Designing a minibinder against a Stenotrophomonas DUF4279 protein

An arginine on a target loop stood out at this site, with acidic and nonpolar side chains of the binder gathered around it. The target was a DUF4279 domain-containing protein from Stenotrophomonas, possibly just one domain of it, and the binder had 94 residues. Every structure and binding outcome described here came from computational prediction, not from measurement.

Target sequence: MEYGRPYVVSSPARFRISLRIWHPEVRGDDITGMLGLSPKISYSAGDKRVTPKGTELTGFRTETFWSHEWLVGDSFEVAVAGISAKLLEKAEFLRHLKETGGRLEYFIGWFSTENSGFVLEHRLLKLISDLKINLAFDIYAER

Starting binder sequence: NDNDGIKVKAEVIEKNGIRLLRVKVTAKVAMEVTLYKILKSGDYRIEMKSAAGNETAELEAPASLGKSRFSVEIATASQTKVIPIEVIGDKIRI

The two are predicted to dock like this:
Amino acid sequence: MEYGRPYVVSSPARFRISLRIWHPEVRGDDITGMLGLSPKISYSAGDKRVTPKGTELTGFRTETFWSHEWLVGDSFEVAVAGISAKLLEKAEFLRHLKETGGRLEYFIGWFSTENSGFVLEHRLLKLISDLKINLAFDIYAER
Amino acid sequence: NDNDGIKVKAEVIEKNGIRLLRVKVTAKVAMEVTLYKILKSGDYRIEMKSAAGNETAELEAPASLGKSRFSVEIATASQTKVIPIEVIGDKIRI
Repeated sequence: MEYGRPYVVSSPARFRISLRIWHPEVRGDDITGMLGLSPKISYSAGDKRVTPKGTELTGFRTETFWSHEWLVGDSFEVAVAGISAKLLEKAEFLRHLKETGGRLEYFIGWFSTENSGFVLEHRLLKLISDLKINLAFDIYAER
Repeated sequence: NDNDGIKVKAEVIEKNGIRLLRVKVTAKVAMEVTLYKILKSGDYRIEMKSAAGNETAELEAPASLGKSRFSVEIATASQTKVIPIEVIGDKIRI
């Protein structure tokens, strides 16, 4: 069997990966500047609620929220490993966010019409943990 | 508050093999619209968009085959309104 034709691997799963950050005080612009990542969403604790065009809405932001989304790659394990390796250069900042009341999360949307899965090697899990980043999966398996 | 003219419509659609809740929101005034998925562990932000008065904000979220609960938060200059949405199969209750 292992001596037969190479298998053609089909990848029925699609995925999205975002980094999401909540913080009681650190400003969204500071997160952007420290991480060097353009945010999909960024607002800061205490700011007046406004639209992108500056129209005031009722209320104030009660916490900072910041998010960045990566373009989807071919392999989930490779994508999350590459992202985490780059974020390692900012590990001290990420740990500071956690220590000062922040929450950090990879948000993973996972879509598949067939049985699917992945393996996160223990070294990758340690890296993600050292960065203080939770893994949140939103899994949709349609049949 | 009827002064803002907030109207919400929802439907179940399919794009590229993915089952989605599509929500369309209009108001007479500028607004920010946030779509949440409601889980026992807490509310989970899916998407946030803004629209000018009389323009449509369209938001989409994956929907499971079974029961799925969402909410739409609409903020205007005068109010913040939260509208629950329940999806069971192809049925939607607002």

That arginine, Arg49, belonged to the loop side of the target site, along with Thr55, Leu57, Thr58 and Arg61. The other side consisted of strands bearing aromatic residues (Tyr43, Phe65, Phe107, Phe111, Tyr140) among charged ones (Arg20, Glu105, Asp138). All substitutions were made in the binder, each time on the working design, meaning the best one so far.

Design 1. Lys37Ala+Ser78Phe replaced a strand 3 lysine, which formed a salt bridge with target Asp138 and a hydrogen bond with Tyr140, and a loop serine that grazed target Thr58. Predicted binding was much weaker, and the pair was dropped. The binder could no longer be placed reliably. Losing the lysine's polar contacts was a plausible cause, although the bulky phenylalanine could also have contributed.

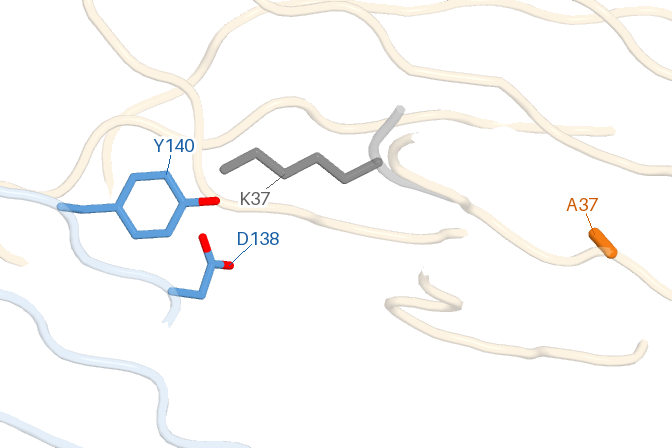
Lys37Ala, laid onto the earlier design's pose near target Asp138 and Tyr140, with the old side chain gray, the new one orange and target residues blue. Each close-up shows one of several predicted models, with close polar atoms joined by dashes; the description keeps to bonds found in a majority of the models.

Design 2. Gln79Glu put a negative charge on a loop position that lightly touched target Thr58. The substitution was predicted to be neutral and was not kept. Glutamate made the same marginal contact, suggesting that its charge had little to act on.

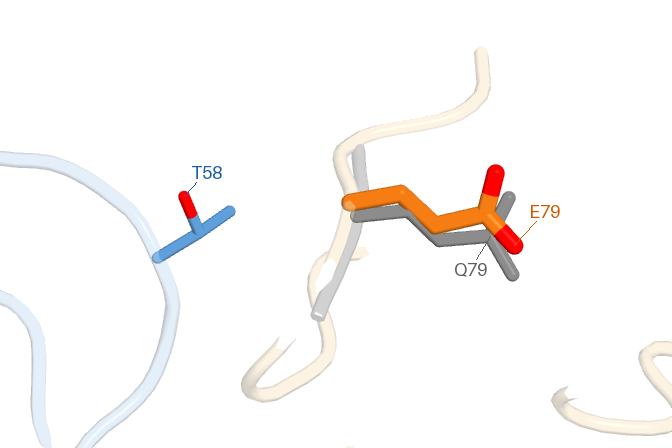
Gln79Glu beside target Thr58.

Design 3. Glu32Ala shortened a strand 3 residue that formed salt bridges with target Arg49 and Arg61 and lay against Leu57. It was predicted to weaken binding severely and was discarded. No dependable pose emerged. This single substitution showed that Glu32 mattered, probably because its carboxylate balanced the neighboring arginines, which a methyl group cannot do.

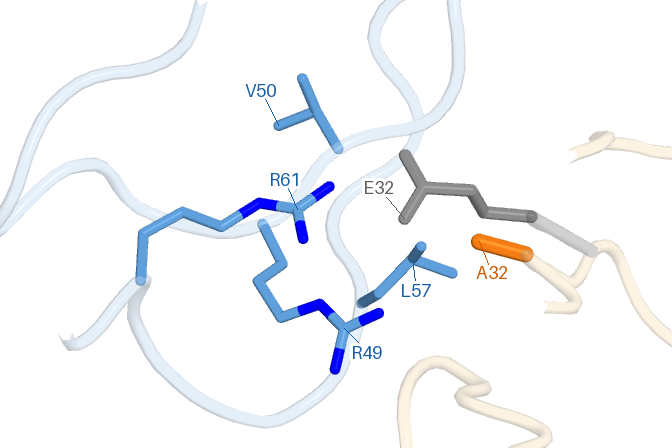
Glu32Ala with target Arg49, Val50, Leu57 and Arg61.

Design 4. Glu32Ser+Leu65Arg changed the same arginine-paired glutamate, along with a loop leucine resting on target Glu142. Predicted binding fell sharply, so the starting sequence remained the working design. The pose was again uncertain. Serine is polar but short and uncharged, so losing the salt bridges could have been explanation enough; the effect of binder Arg65 could not be separated.

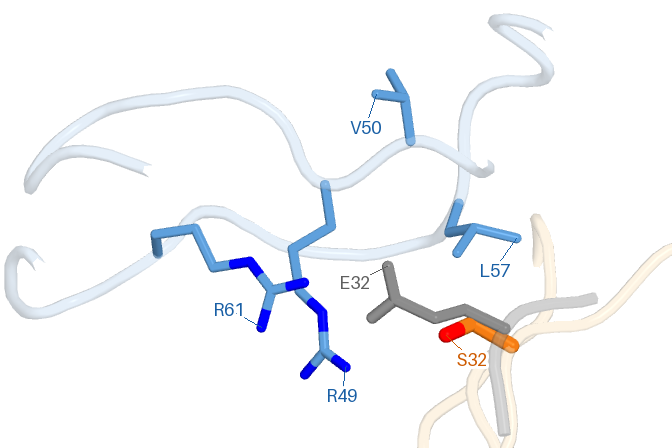
Glu32Ser with target Arg49, Val50, Leu57 and Arg61.

Design 5. Thr76Phe altered a loop residue whose backbone was hydrogen-bonded to the backbone of target Thr58. It was predicted to be deleterious and was set aside. The hydrogen bond survived, so the contacts did not explain the loss. The large ring may have suited the binder's loop less well than threonine.

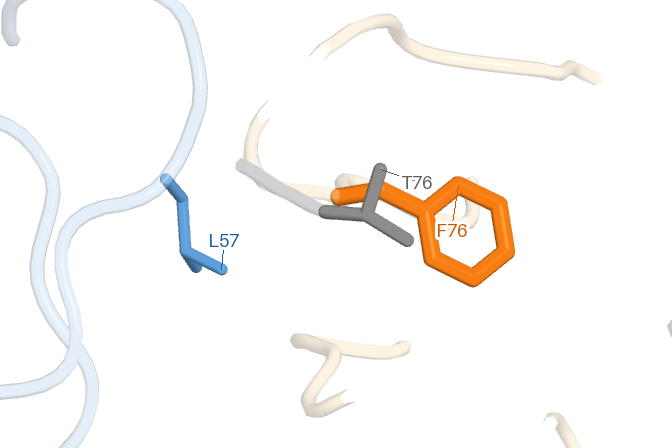
Thr76Phe near target Leu57.

Design 6. Tyr44Arg+Leu65Tyr exchanged a strand 4 tyrosine lying on target Phe107 and the loop leucine on target Glu142. Predicted binding was stronger, and this became the working design. Binder Arg44 formed a salt bridge with target Glu105, while binder Tyr65 settled against target Arg143. Hydrogen bonds from binder Lys37 and the Pro62 backbone to target Tyr140 disappeared. The new charge pair was an attractive explanation for the gain, but neither substitution was tested alone.

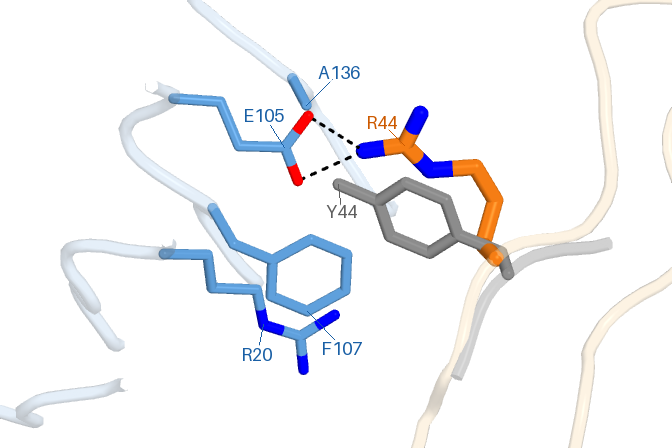
Tyr44Arg among target Arg20, Glu105, Phe107 and Ala136.

Design 7. Ile18Gln+Glu32Met replaced a strand 2 isoleucine packed against target Phe111 and the glutamate paired with target Arg49 and Arg61. The combination was predicted to be strongly deleterious and was rejected. It gave no reliable pose. Methionine has length but no charge, which fitted the idea that position 32 needed an acid, though a polar glutamine beside Phe111 may have added to the damage.

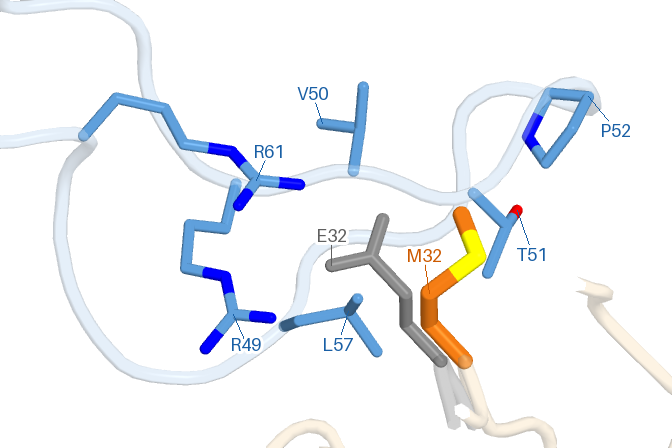
Glu32Met with target Arg49, Val50, Thr51, Pro52, Leu57 and Arg61.

Design 8. Met48Ile+Ala75Val introduced branched side chains on strand 4, where methionine contacted target Tyr43, and strand 6, where alanine contacted target Arg49. Predicted binding was essentially unchanged, and the working design stood. Binder Ile48 leaned on target Ile41 instead, and Val75 reached Leu57 as well as Arg49. Binder Glu32 lost touch with Leu57, Glu73 lost its salt bridge to Arg49, and Arg44 came near the like-charged target Arg103. Gains and losses may have cancelled.

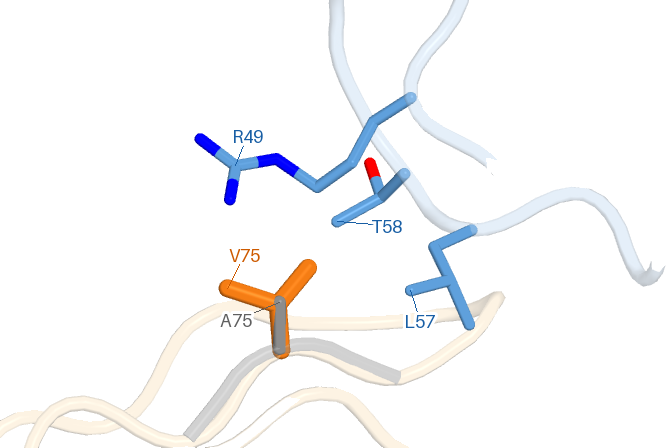
Ala75Val beside target Arg49, Leu57 and Thr58.

Design 9. Met48Leu+Ala77Glu changed the methionine on target Tyr43 and a loop alanine that skimmed target Glu56, Leu57 and Thr58. Together they were predicted to weaken binding, and neither was retained. Leu48 only brushed target Ile41 and Tyr43, Glu77 gained no firm contact, and binder Glu32 slipped off Leu57. Looser packing at position 48, or an acid placed near target Glu56, could have been responsible.

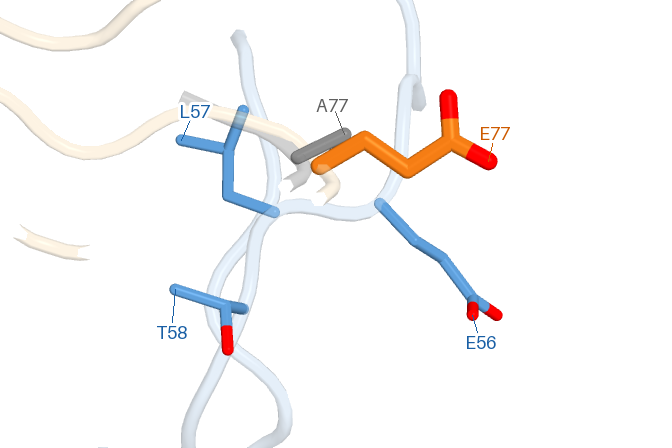
Ala77Glu near target Glu56, Leu57 and Thr58.

Design 10. Ala75Val, now by itself, enlarged the strand 6 residue against target Arg49. It was predicted to be beneficial and joined the working design. Valine kept that contact, perhaps covering more of the arginine's hydrocarbon stem, even though binder Glu73 lost its salt bridge there and Glu32 lost contact with target Leu57. Comparison with design 8 suggested that Met48Ile had offset the valine's benefit.

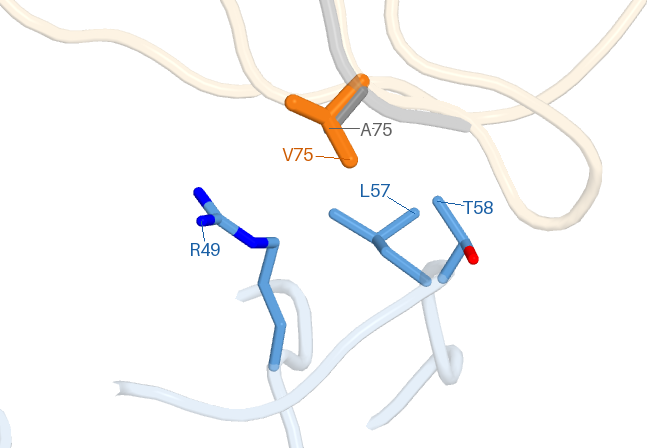
Ala75Val on its own, with target Arg49, Leu57 and Thr58.

Design 11. Ile46Met lengthened a strand 4 residue that hardly reached target Arg20, Phe107 and Asp138. Predicted binding was stronger, and the substitution was carried forward. Methionine packed against Phe107, probably because its flexible, unbranched chain could extend to the ring. Binder Lys37 regained its hydrogen bond to target Tyr140, while binder Ile18 and Arg19 lost their contacts with that tyrosine.

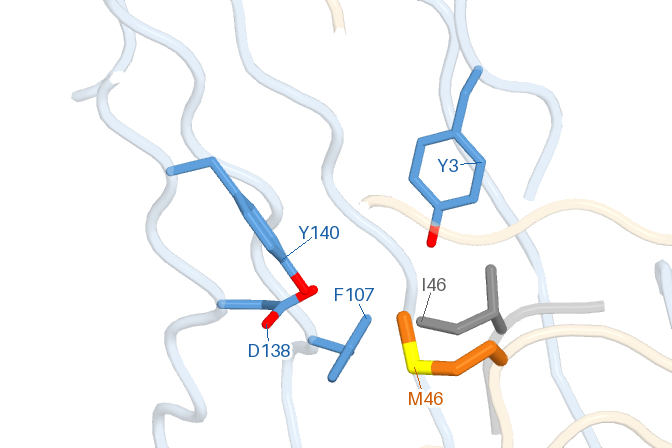
Ile46Met among target Tyr3, Phe107, Asp138 and Tyr140.

Design 12. Ala30Met+Glu47Thr replaced a loop alanine against target Thr55 and a strand 4 glutamate with no persistent target contact. Predicted binding was far weaker, and the pair was abandoned. Met30 reached target Thr51 as well as Thr55, and Thr47 stayed out of contact. Elsewhere, binder Arg44 moved away from target Arg20 but lost its salt bridge to Glu105, and binder Ser50 left target Pro52. Either substitution might have shifted strand 4, outweighing the added packing.

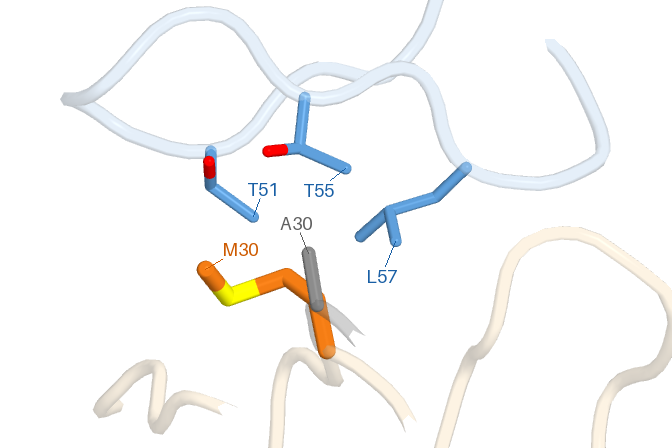
Ala30Met near target Thr51, Thr55 and Leu57.

Design 13. Lys24Arg swapped one basic residue for another at a strand 2 position with no lasting target contact. The predicted effect was neutral, and lysine stayed. Arginine found no partner either, as was reasonable for a conservative change away from the interface.

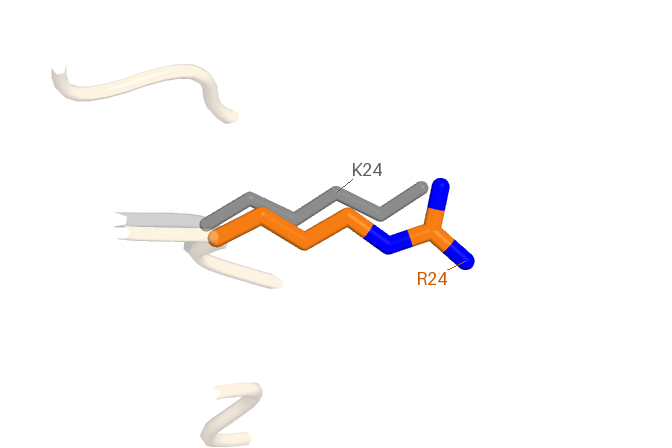
Lys24Arg, with no target residue close enough to be drawn.

Design 14. Arg45Ile+Thr80Ile changed a strand 4 arginine and a strand 7 threonine. The arginine had hydrogen-bonded to target Tyr43 and, through its backbone, to Arg20, and had rested on target Phe65; the threonine had just grazed Thr58. The pair was predicted to strengthen binding and was adopted. Ile45 gave up the Tyr43 bond but kept the other contacts, and Ile80 packed against Thr58. Binder Lys37 packed against target Asp138, the Pro62–Tyr140 and Glu73–Arg49 interactions returned, and binder Arg44 no longer sat close to target Arg20. Better nonpolar packing and less crowding of positive charge were plausible reasons, but the credit could not be divided.

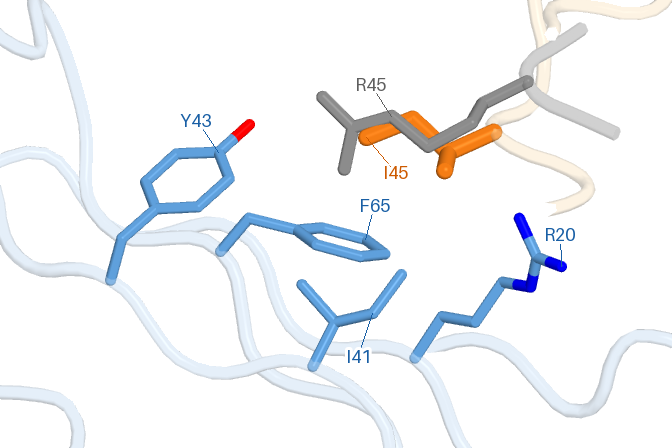
Arg45Ile among target Arg20, Ile41, Tyr43 and Phe65.

Design 15. Ala63Gln+Gln79Arg altered a loop alanine at the fringe of target Tyr140 and Glu142, and a loop glutamine with a backbone hydrogen bond to target Thr58. Predicted binding stayed about level, and neither was taken up. Gln63 made a backbone hydrogen bond with target Ala141, and binder Glu14 and Gly17 engaged target Arg143. However, Arg79 scarcely touched Thr58, binder Lys37 and Pro62 lost their hydrogen bonds to Tyr140, and Pro62 left target Phe111. The design seemed to have traded one set of contacts for another.

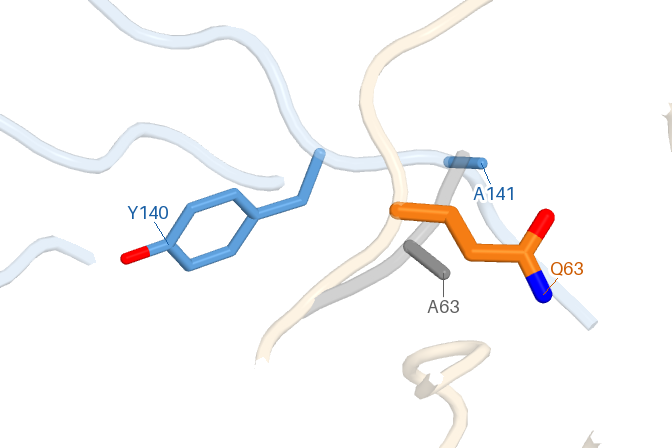
Ala63Gln beside target Tyr140 and Ala141.

Design 16. Gln79Thr shortened the loop residue that shared a backbone hydrogen bond with target Thr58. It was predicted to be neutral and was left out. Threonine preserved the bond, while binder Leu39 gained contact with target Phe107 and Pro62 lost its hydrogen bond to Tyr140. The side chain at position 79 appeared to matter little.

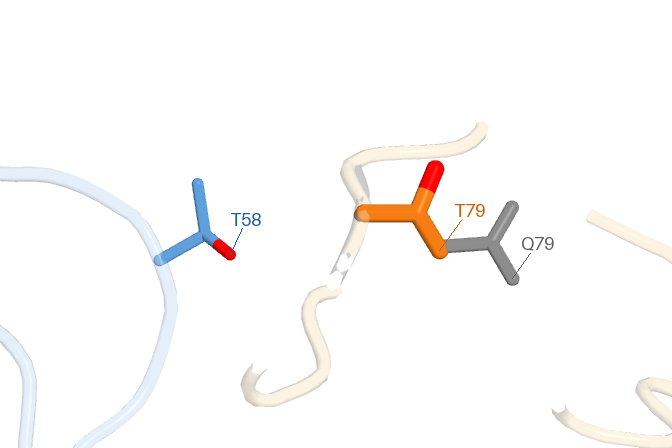
Gln79Thr beside target Thr58.

The best overall was design 14, carrying Tyr44Arg+Arg45Ile+Ile46Met+Leu65Tyr+Ala75Val+Thr80Ile. Its modelled interface was confident, and its predicted binding was much stronger than that of the starting design.

Final binder sequence: NDNDGIKVKAEVIEKNGIRLLRVKVTAKVAMEVTLYKILKSGDRIMEMKSAAGNETAELEAPASYGKSRFSVEIVTASQIKVIPIEVIGDKIRI

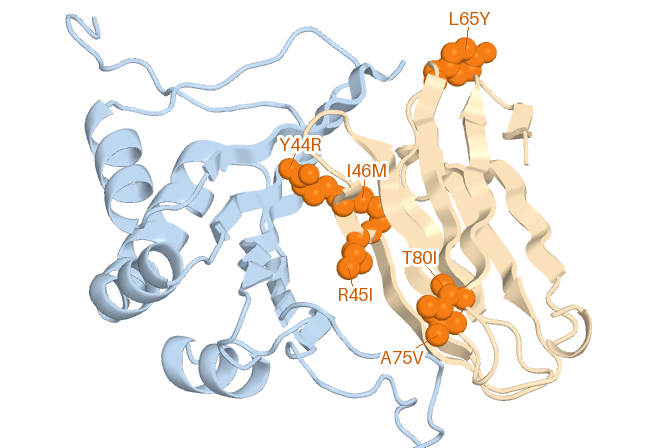
The whole final complex, with the target pale blue, the binder pale orange and side chains that differ from the start shown as orange spheres.

On the target's loop side, the predictions favored a glutamate at binder position 32, facing Arg49 and Arg61, and a small branched hydrophobe, valine, at 75. Target Thr58 took hydrogen bonds involving the backbone along binder residues 76 to 79, with Ile80 packed beside it.

On the strand side, the predictions favored methionine at binder position 46 against Phe107. They also supported, though only through paired substitutions, lysine at 37 for Asp138 and Tyr140, arginine at 44 for Glu105, isoleucine at 45 for target Phe65, and methionine at 48 for Ile41 and Tyr43. Binder Ile18 and Pro62 covered target Phe111, whereas binder Tyr65 had no steady contact in the final model.

Above all, the predictions argued against removing the charge at position 32. They also disfavored phenylalanine at 76 and, less certainly because each came with a second substitution, methionine at 30 and glutamate at 77. The changes tried at positions 24 and 79 offered no predicted gain.